An arginine set in a loop, with tyrosine and aspartate close by, marks the binding site considered here on the Impact N-terminal domain-containing protein of Lachnospiraceae. The partner is a minibinder of 87 residues. All structures and binding outcomes that follow come from computation, and none has been measured.

Target sequence: MSDREAEFPSYKIIYRQGNGFYEEKKSKFIAQIAPVESEEAALRFIESVKKKYYDARHNCTAFVIGNNSQLTRCSDDGEPGGTAGKPILEVLLGAKVTNAAAVVTRYFGGTLLGTGGLVRAYTQAAQAALQDAGIGLMEYGAEITVEVDYPDVSKVQYFFSSKKIEITEARYTEKAAFDICIPAGQRELIREELIRLSAARARITVTKEGYYMNKEYDEP

Starting binder: GNEEKNEAIIEYLEEMAFIFKRLKEHGIEPEEGRERIENYVDEIKELAEDNEELREKLSELMEEFPKLSPEELYERVMKIKEDYLKQ

Predicted structure:
Amino acid sequence: MSDREAEFPSYKIIYRQGNGFYEEKKSKFIAQIAPVESEEAALRFIESVKKKYYDARHNCTAFVIGNNSQLTRCSDDGEPGGTAGKPILEVLLGAKVTNAAAVVTRYFGGTLLGTGGLVRAYTQAAQAALQDAGIGLMEYGAEITVEVDYPDVSKVQYFFSSKKIEITEARYTEKAAFDICIPAGQRELIREELIRLSAARARITVTKEGYYMNKEYDEP
Amino acid sequence: GNEEKNEAIIEYLEEMAFIFKRLKEHGIEPEEGRERIENYVDEIKELAEDNEELREKLSELMEEFPKLSPEELYERVMKIKEDYLKQ
């Protein structure tokens, strides 16, 4: 395990805004989950949903912010204490997802559900929205430009293909240049192999570092 | 039972009052909330088959709905609820 992995741990996010629906004894629970990078963004999203469902008494919320999930909030918005906001938050925390805000709107359907029924229904609606949104993995990595002589191009392209490394841009001038994005944990291994394949003729330049979505991640 | 029906009726009346309050707060025309209000009135009438007074007050509310402001609608629903609770 590299020291960089310990310093910049991976974390899970959602891919896109997700929608969920649950109905119990005609009561309707309408869920929306959105990716947010800050408390301000979470509050803006929450307010937009409350405006959309202005005629609902309950727009219950939760959000988790930060790579270590260090900021969490929830609200029951007029439901009995602990029956809505905390269940929604527990869905996000149980999935270990961060940088997400959820709102579940309830319309009464004629039958009171009780606290246990409310907990279950809010959980179900939030889970549906999370499933719809999809979970992604953010890993620390680097954008790299690999410049090689033309005789080396086929070997290098085959290597990228064999490691499922996507070339995001290719430029063909006096030499061939390939832009790739790789995880920090693979950076040295890939560098060593590129040097070997090119007999040290490859020029490897790190152009940017940061968190990137792992395109090969599949939530278990 | 009768207690569950009473609680549901009260809940629907509170839902209606909330809608009218929100229409006023946001400057939204009452017609935007009409369909949901009608649905709640229908649900109350189904629950209150034997309560002619409540059913009549709700019918009068819906007949006057286009003529009333959100504030007037709120006050009417709160009065209906108050009268129901005294029964």

In the starting model, the binder's first helix lies across the target's Y54–R57 loop and its F108–L112 loop. Binder residues E11, E14 and E15 form salt bridges with target R57, while A8 and Y12 rest against target F108. Further along, binder R22, L23 and I28 gather around target Y54, and R36 reaches from the second helix to target D55. Each variant is compared with the parent, the best design up to that point. Substitutions always refer to the binder.

A8Q, in the first helix, is expected to be a much weaker binder. The alanine lies against target F108, and with glutamine there the complex cannot be modelled reliably. A longer, polar side chain probably does not fit where a methyl group meets the ring.

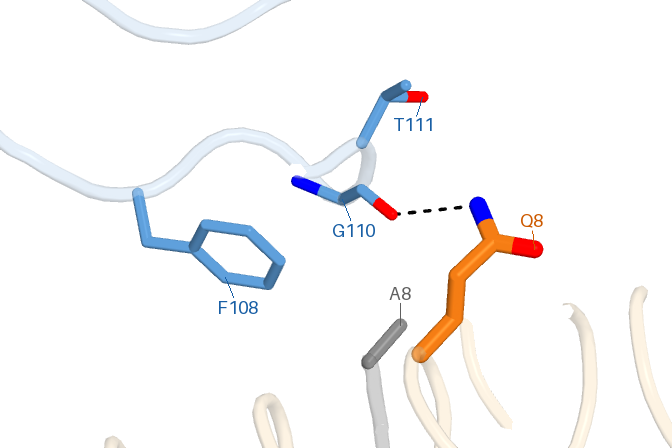
A8Q beside target F108, G110 and T111, with the old side chain in gray, the new one in orange and target residues in blue. Here and below, any dashes link polar atoms that lie close in one sampled model; some don't hold up in repeat predictions, and the text doesn't count them.

With I10V and E15D together in the first helix, predicted affinity increases. Position 10 makes no lasting target contact with either residue. The shorter D15 keeps the salt bridge to target R57 but gives up the glutamate's packing against R57 and F108. Elsewhere, binder E11 gains a salt bridge to target R106 and binder R36 settles against D55, while binder E43 loses its bridge to target K26. The acids may be better arranged around the arginines, but neither substitution can be credited alone. Both are carried forward in the new parent.

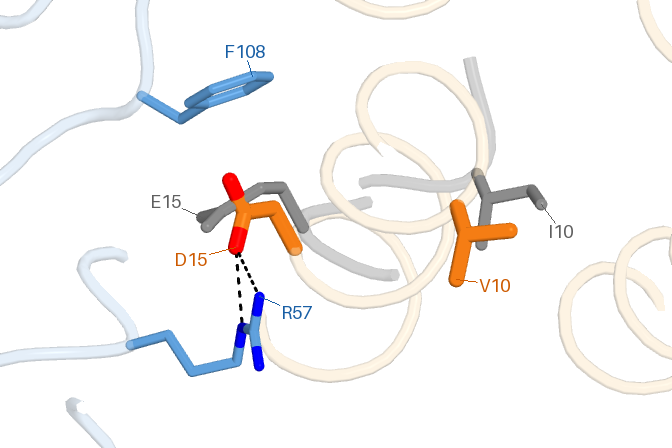
E15D and I10V, shown with target R57 and F108.

G33E, in the second helix, sharply decreases predicted affinity. The glycine has no steady contact with the target. The glutamate hydrogen-bonds to target Y54 but also brings its negative charge near D55, and that repulsion plausibly outweighs the new bond.

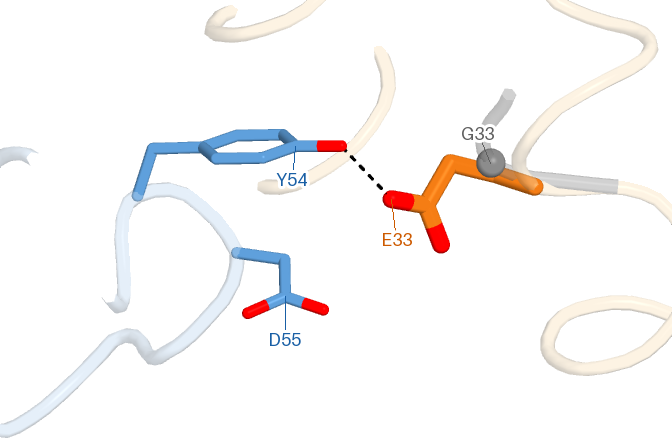
G33E near target Y54 and D55.

The variant combining E14H and F18L in the first helix is expected to bind far more weakly. It removes an acid paired with target R57 and a ring lying against A56 and R57. No dependable binding arrangement emerges, and this variant alone cannot apportion the loss.

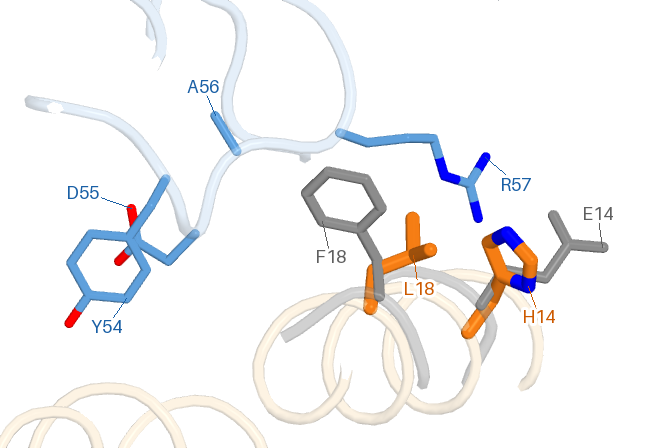
F18L and E14H alongside target Y54, D55, A56 and R57.

H26L, late in the first helix, is expected to make a stronger binder. Whereas the histidine has no consistent contact, the leucine lies against target Y54, joining binder R22, L23 and I28. A nonpolar side chain probably helps bury the tyrosine ring. This variant becomes the parent.

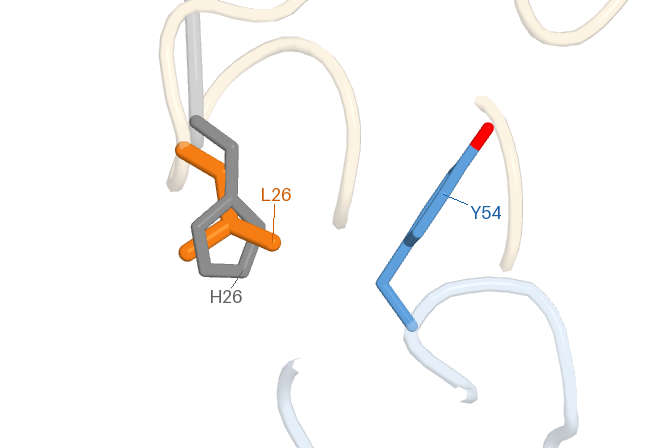
H26L next to target Y54.

F18H leaves predicted affinity essentially unchanged. Like phenylalanine, histidine lies against target A56 and R57, and it adds contact with D55 and hydrogen bonds to the backbone of Y54 and A56. Binder E11 now touches target L112 and binder E14 leans on R57, but the E11 bridge to R106 is lost. Gains and losses appear to cancel, and the parent is retained.

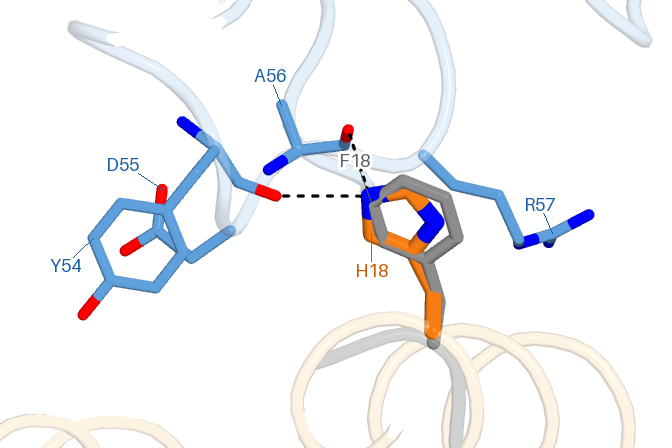
F18H with target Y54, D55, A56 and R57.

For E7A, early in the first helix, predicted binding is about the same as the parent's. Alanine touches target L112 as glutamate does, suggesting that the carboxylate adds little against this nonpolar neighbour.

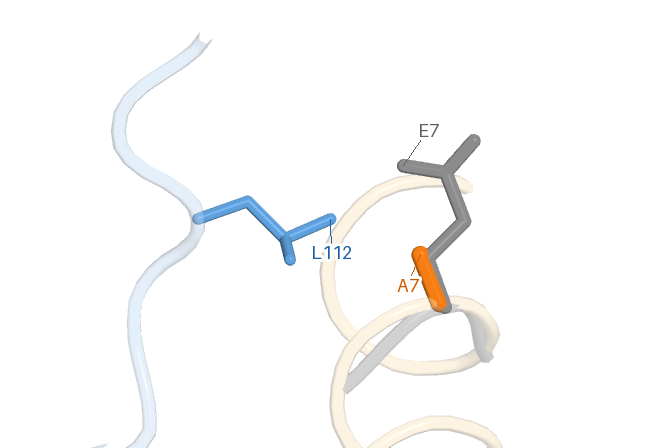
E7A beside target L112.

Predicted affinity decreases with R36I in the second helix. The arginine forms a salt bridge with target D55 and lies against both D55 and Y107. Isoleucine keeps only the packing with D55, and binder Y12 also loses its hydrogen bond to the backbone of target G109. The arginine's charge and reach both seem useful.

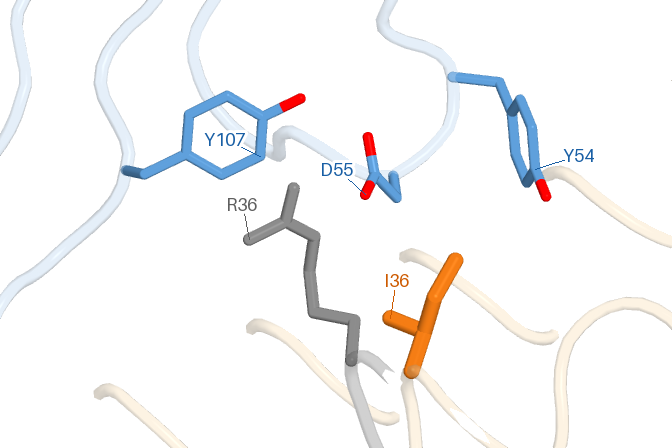
R36I among target Y54, D55 and Y107.

E11Y is expected to bind about as well as the parent. The glutamate bridges target R57 and R106 and touches F108. Tyrosine gives up the salt bridges, but it rests against R57, F108 and L112, hydrogen-bonds to H58 and R106, and makes a backbone hydrogen bond with R57. A polar aromatic residue can apparently replace charge pairing here, though without net gain.

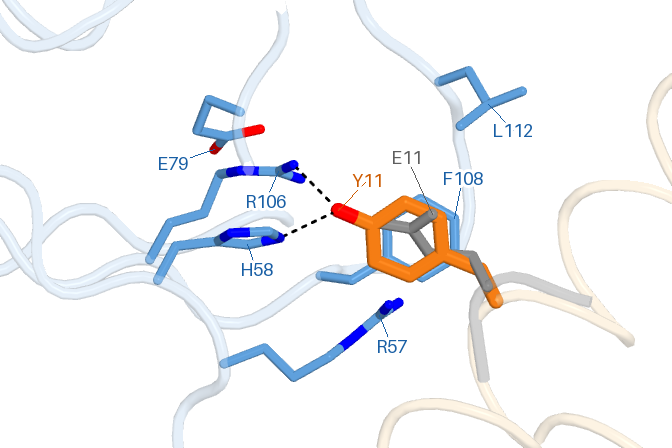
E11Y surrounded by target R57, H58, R106, F108 and L112.

F18L on its own causes a large decrease in predicted affinity. The ring against target A56 and R57 is gone, and the model finds no convincing placement for the binder. This substitution is thus enough to account for the earlier loss with E14H, whose own effect remains unknown. Since histidine is tolerated and leucine is not, the position seems to need a flat ring more than hydrophobicity.

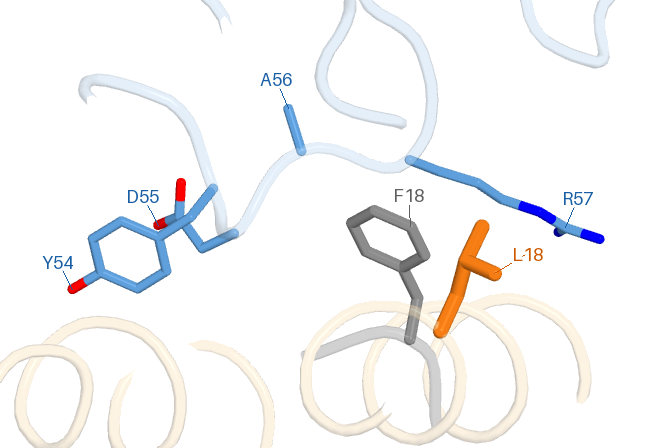
F18L facing target Y54, D55, A56 and R57.

Y12S, in the first helix, is expected to be a far weaker binder. The tyrosine covers target F108 and G110 and hydrogen-bonds to the backbone of G109 and G110, whereas serine only grazes F108. Binder E11 also loses its bridge to R57. New links from binder R22 to the Y54 backbone and from binder E43 to target K26 do not compensate. Glycines leave the backbone accessible, and serine is probably too short to take advantage of it.

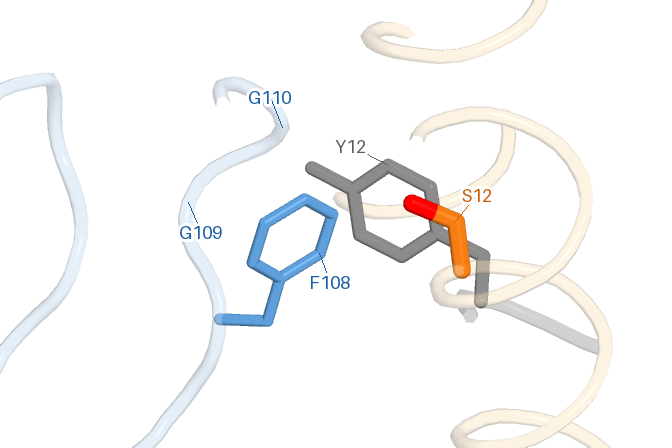
Y12S at target F108, G109 and G110.

With R36V, predicted affinity decreases steeply. Valine makes only marginal contact with target D55, without the salt bridge or the contact with Y107. The loss is greater than with isoleucine, consistent with a shorter side chain retaining even less of the packing.

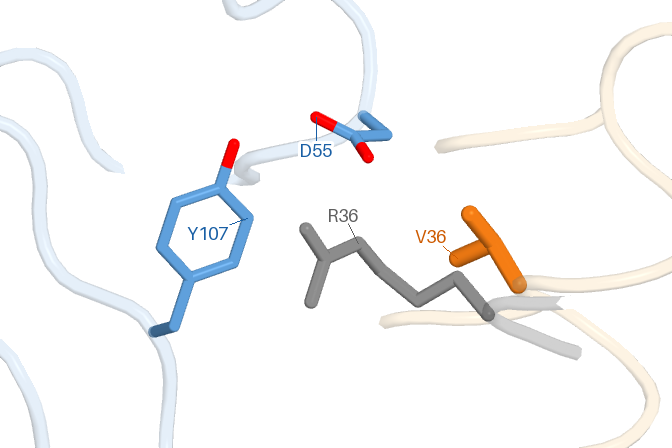
R36V opposite target D55 and Y107.

Y12R greatly decreases predicted affinity. The arginine finds no stable contact in place of the tyrosine's, and the binder shifts on the target. Binder E7, A8 and E11 lose their respective contacts with L112, F108 and R57, while binder I19, R22 and L26 pick up target Y54, N59 and K50. Length alone evidently cannot replace the ring and hydroxyl that seem to anchor this end of the helix.

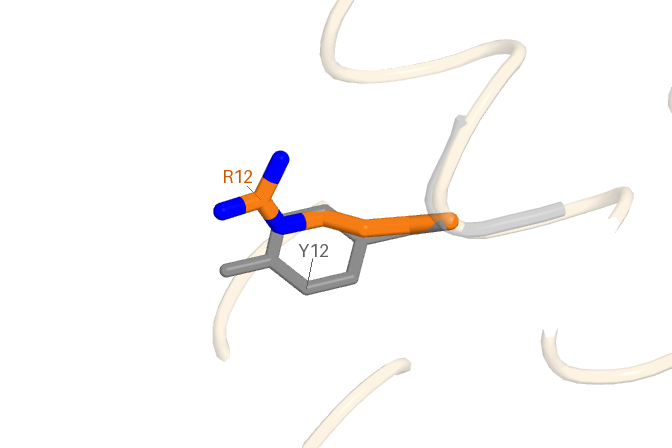
Y12R, with the old binder laid onto the new pose and no target residue near enough to be drawn.

E7D makes no appreciable difference to predicted affinity. Aspartate keeps the contact with target L112, as alanine does, so this position appears undemanding in both length and charge.

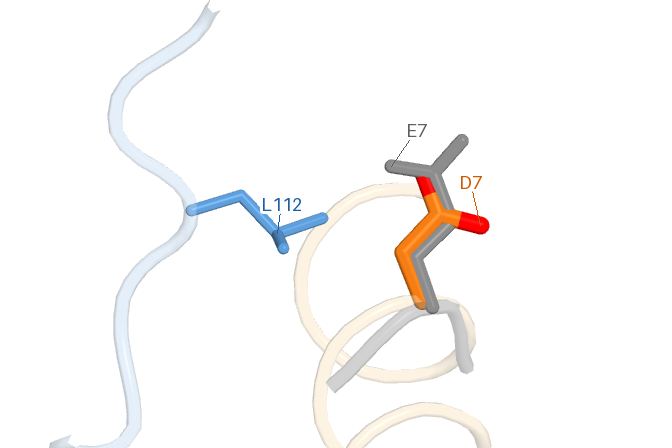
E7D next to target L112.

Combining E7A with F18H gives a variant expected to match the parent. A7 still touches target L112, and H18 repeats its backbone hydrogen bonds to Y54 and A56. Binder E11 again trades R106 for L112, and binder E14 leans on R57. The substitutions are as neutral together as apart.

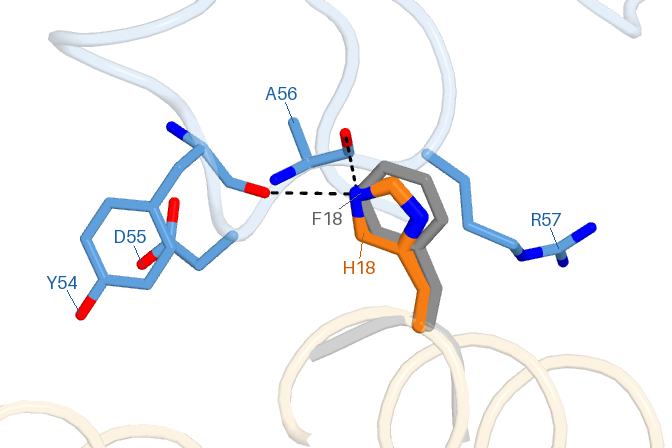
F18H from the E7A/F18H variant, with target Y54, D55, A56 and R57.

When F18H is paired with R22K in the first helix, predicted affinity holds about level. The histidine brings the same contact changes as before, and lysine lies against target Y54 as arginine does. That contact may rely on the long aliphatic stem the two residues share.

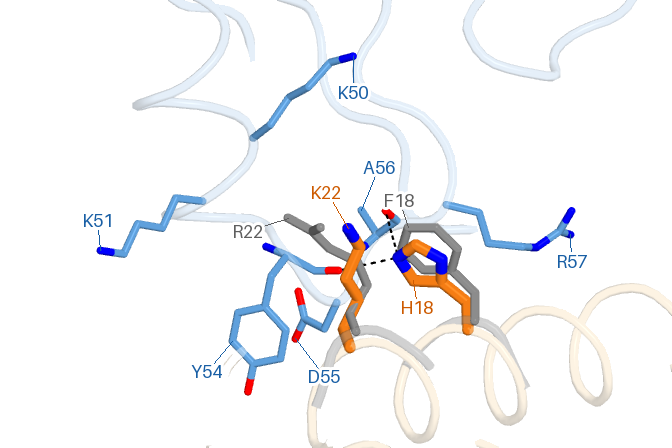
F18H and R22K with target K50, K51 and the Y54–R57 loop.

F18H with I28L, in the loop after the first helix, is expected to be neither stronger nor weaker than the parent. H18 again bonds to the backbone of target Y54 and A56, and binder E11 and E14 gain packing with L112 and R57, this time without loss of the R106 bridge. Leucine takes over the isoleucine's contact with Y54, suggesting that either branched shape serves.

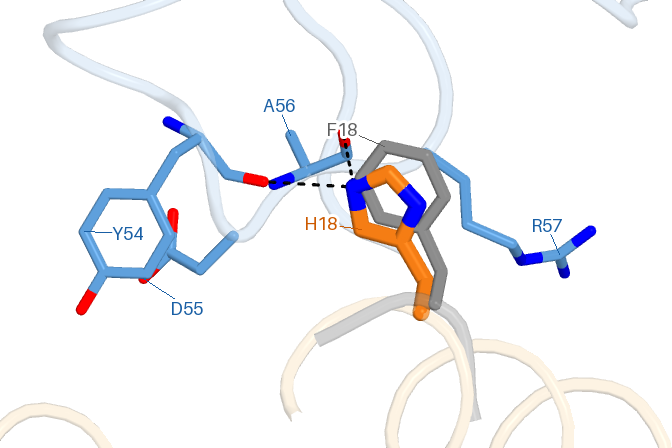
F18H from the F18H/I28L variant, with target Y54, D55, A56 and R57.

The best design overall is therefore the parent carrying I10V, E15D and H26L. It is expected to be a much stronger binder than the starting design, and its interface is modelled with confidence.

Final binder: GNEEKNEAIVEYLEDMAFIFKRLKELGIEPEEGRERIENYVDEIKELAEDNEELREKLSELMEEFPKLSPEELYERVMKIKEDYLKQ

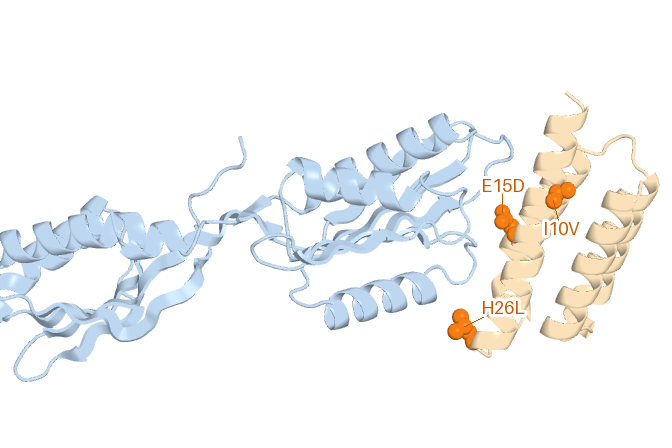
The whole final complex, with the target in pale blue, the binder in pale orange and side chains that differ from the start as orange spheres.

For this target, the predictions favor a binder that holds both loops. At the F108–G110 stretch, they favor a small residue at binder position 8 and a tyrosine at 12 that combines packing with backbone hydrogen bonds. Against target A56 and R57, they favor a flat ring at 18, either phenylalanine or histidine. The best design surrounds R57 with acids at 11, 14 and 15, although tyrosine serves about equally at 11. Target Y54 is best met by aliphatic surface from positions 22, 23, 26 and 28, notably leucine at 26, and target D55 by a long, positively charged arginine at 36. Position 7 is permissive. The changes to avoid, by these predictions, are glutamine at 8, serine or arginine at 12, leucine at 18, branched nonpolar residues at 36, and an acid at 33 beside the target's D55.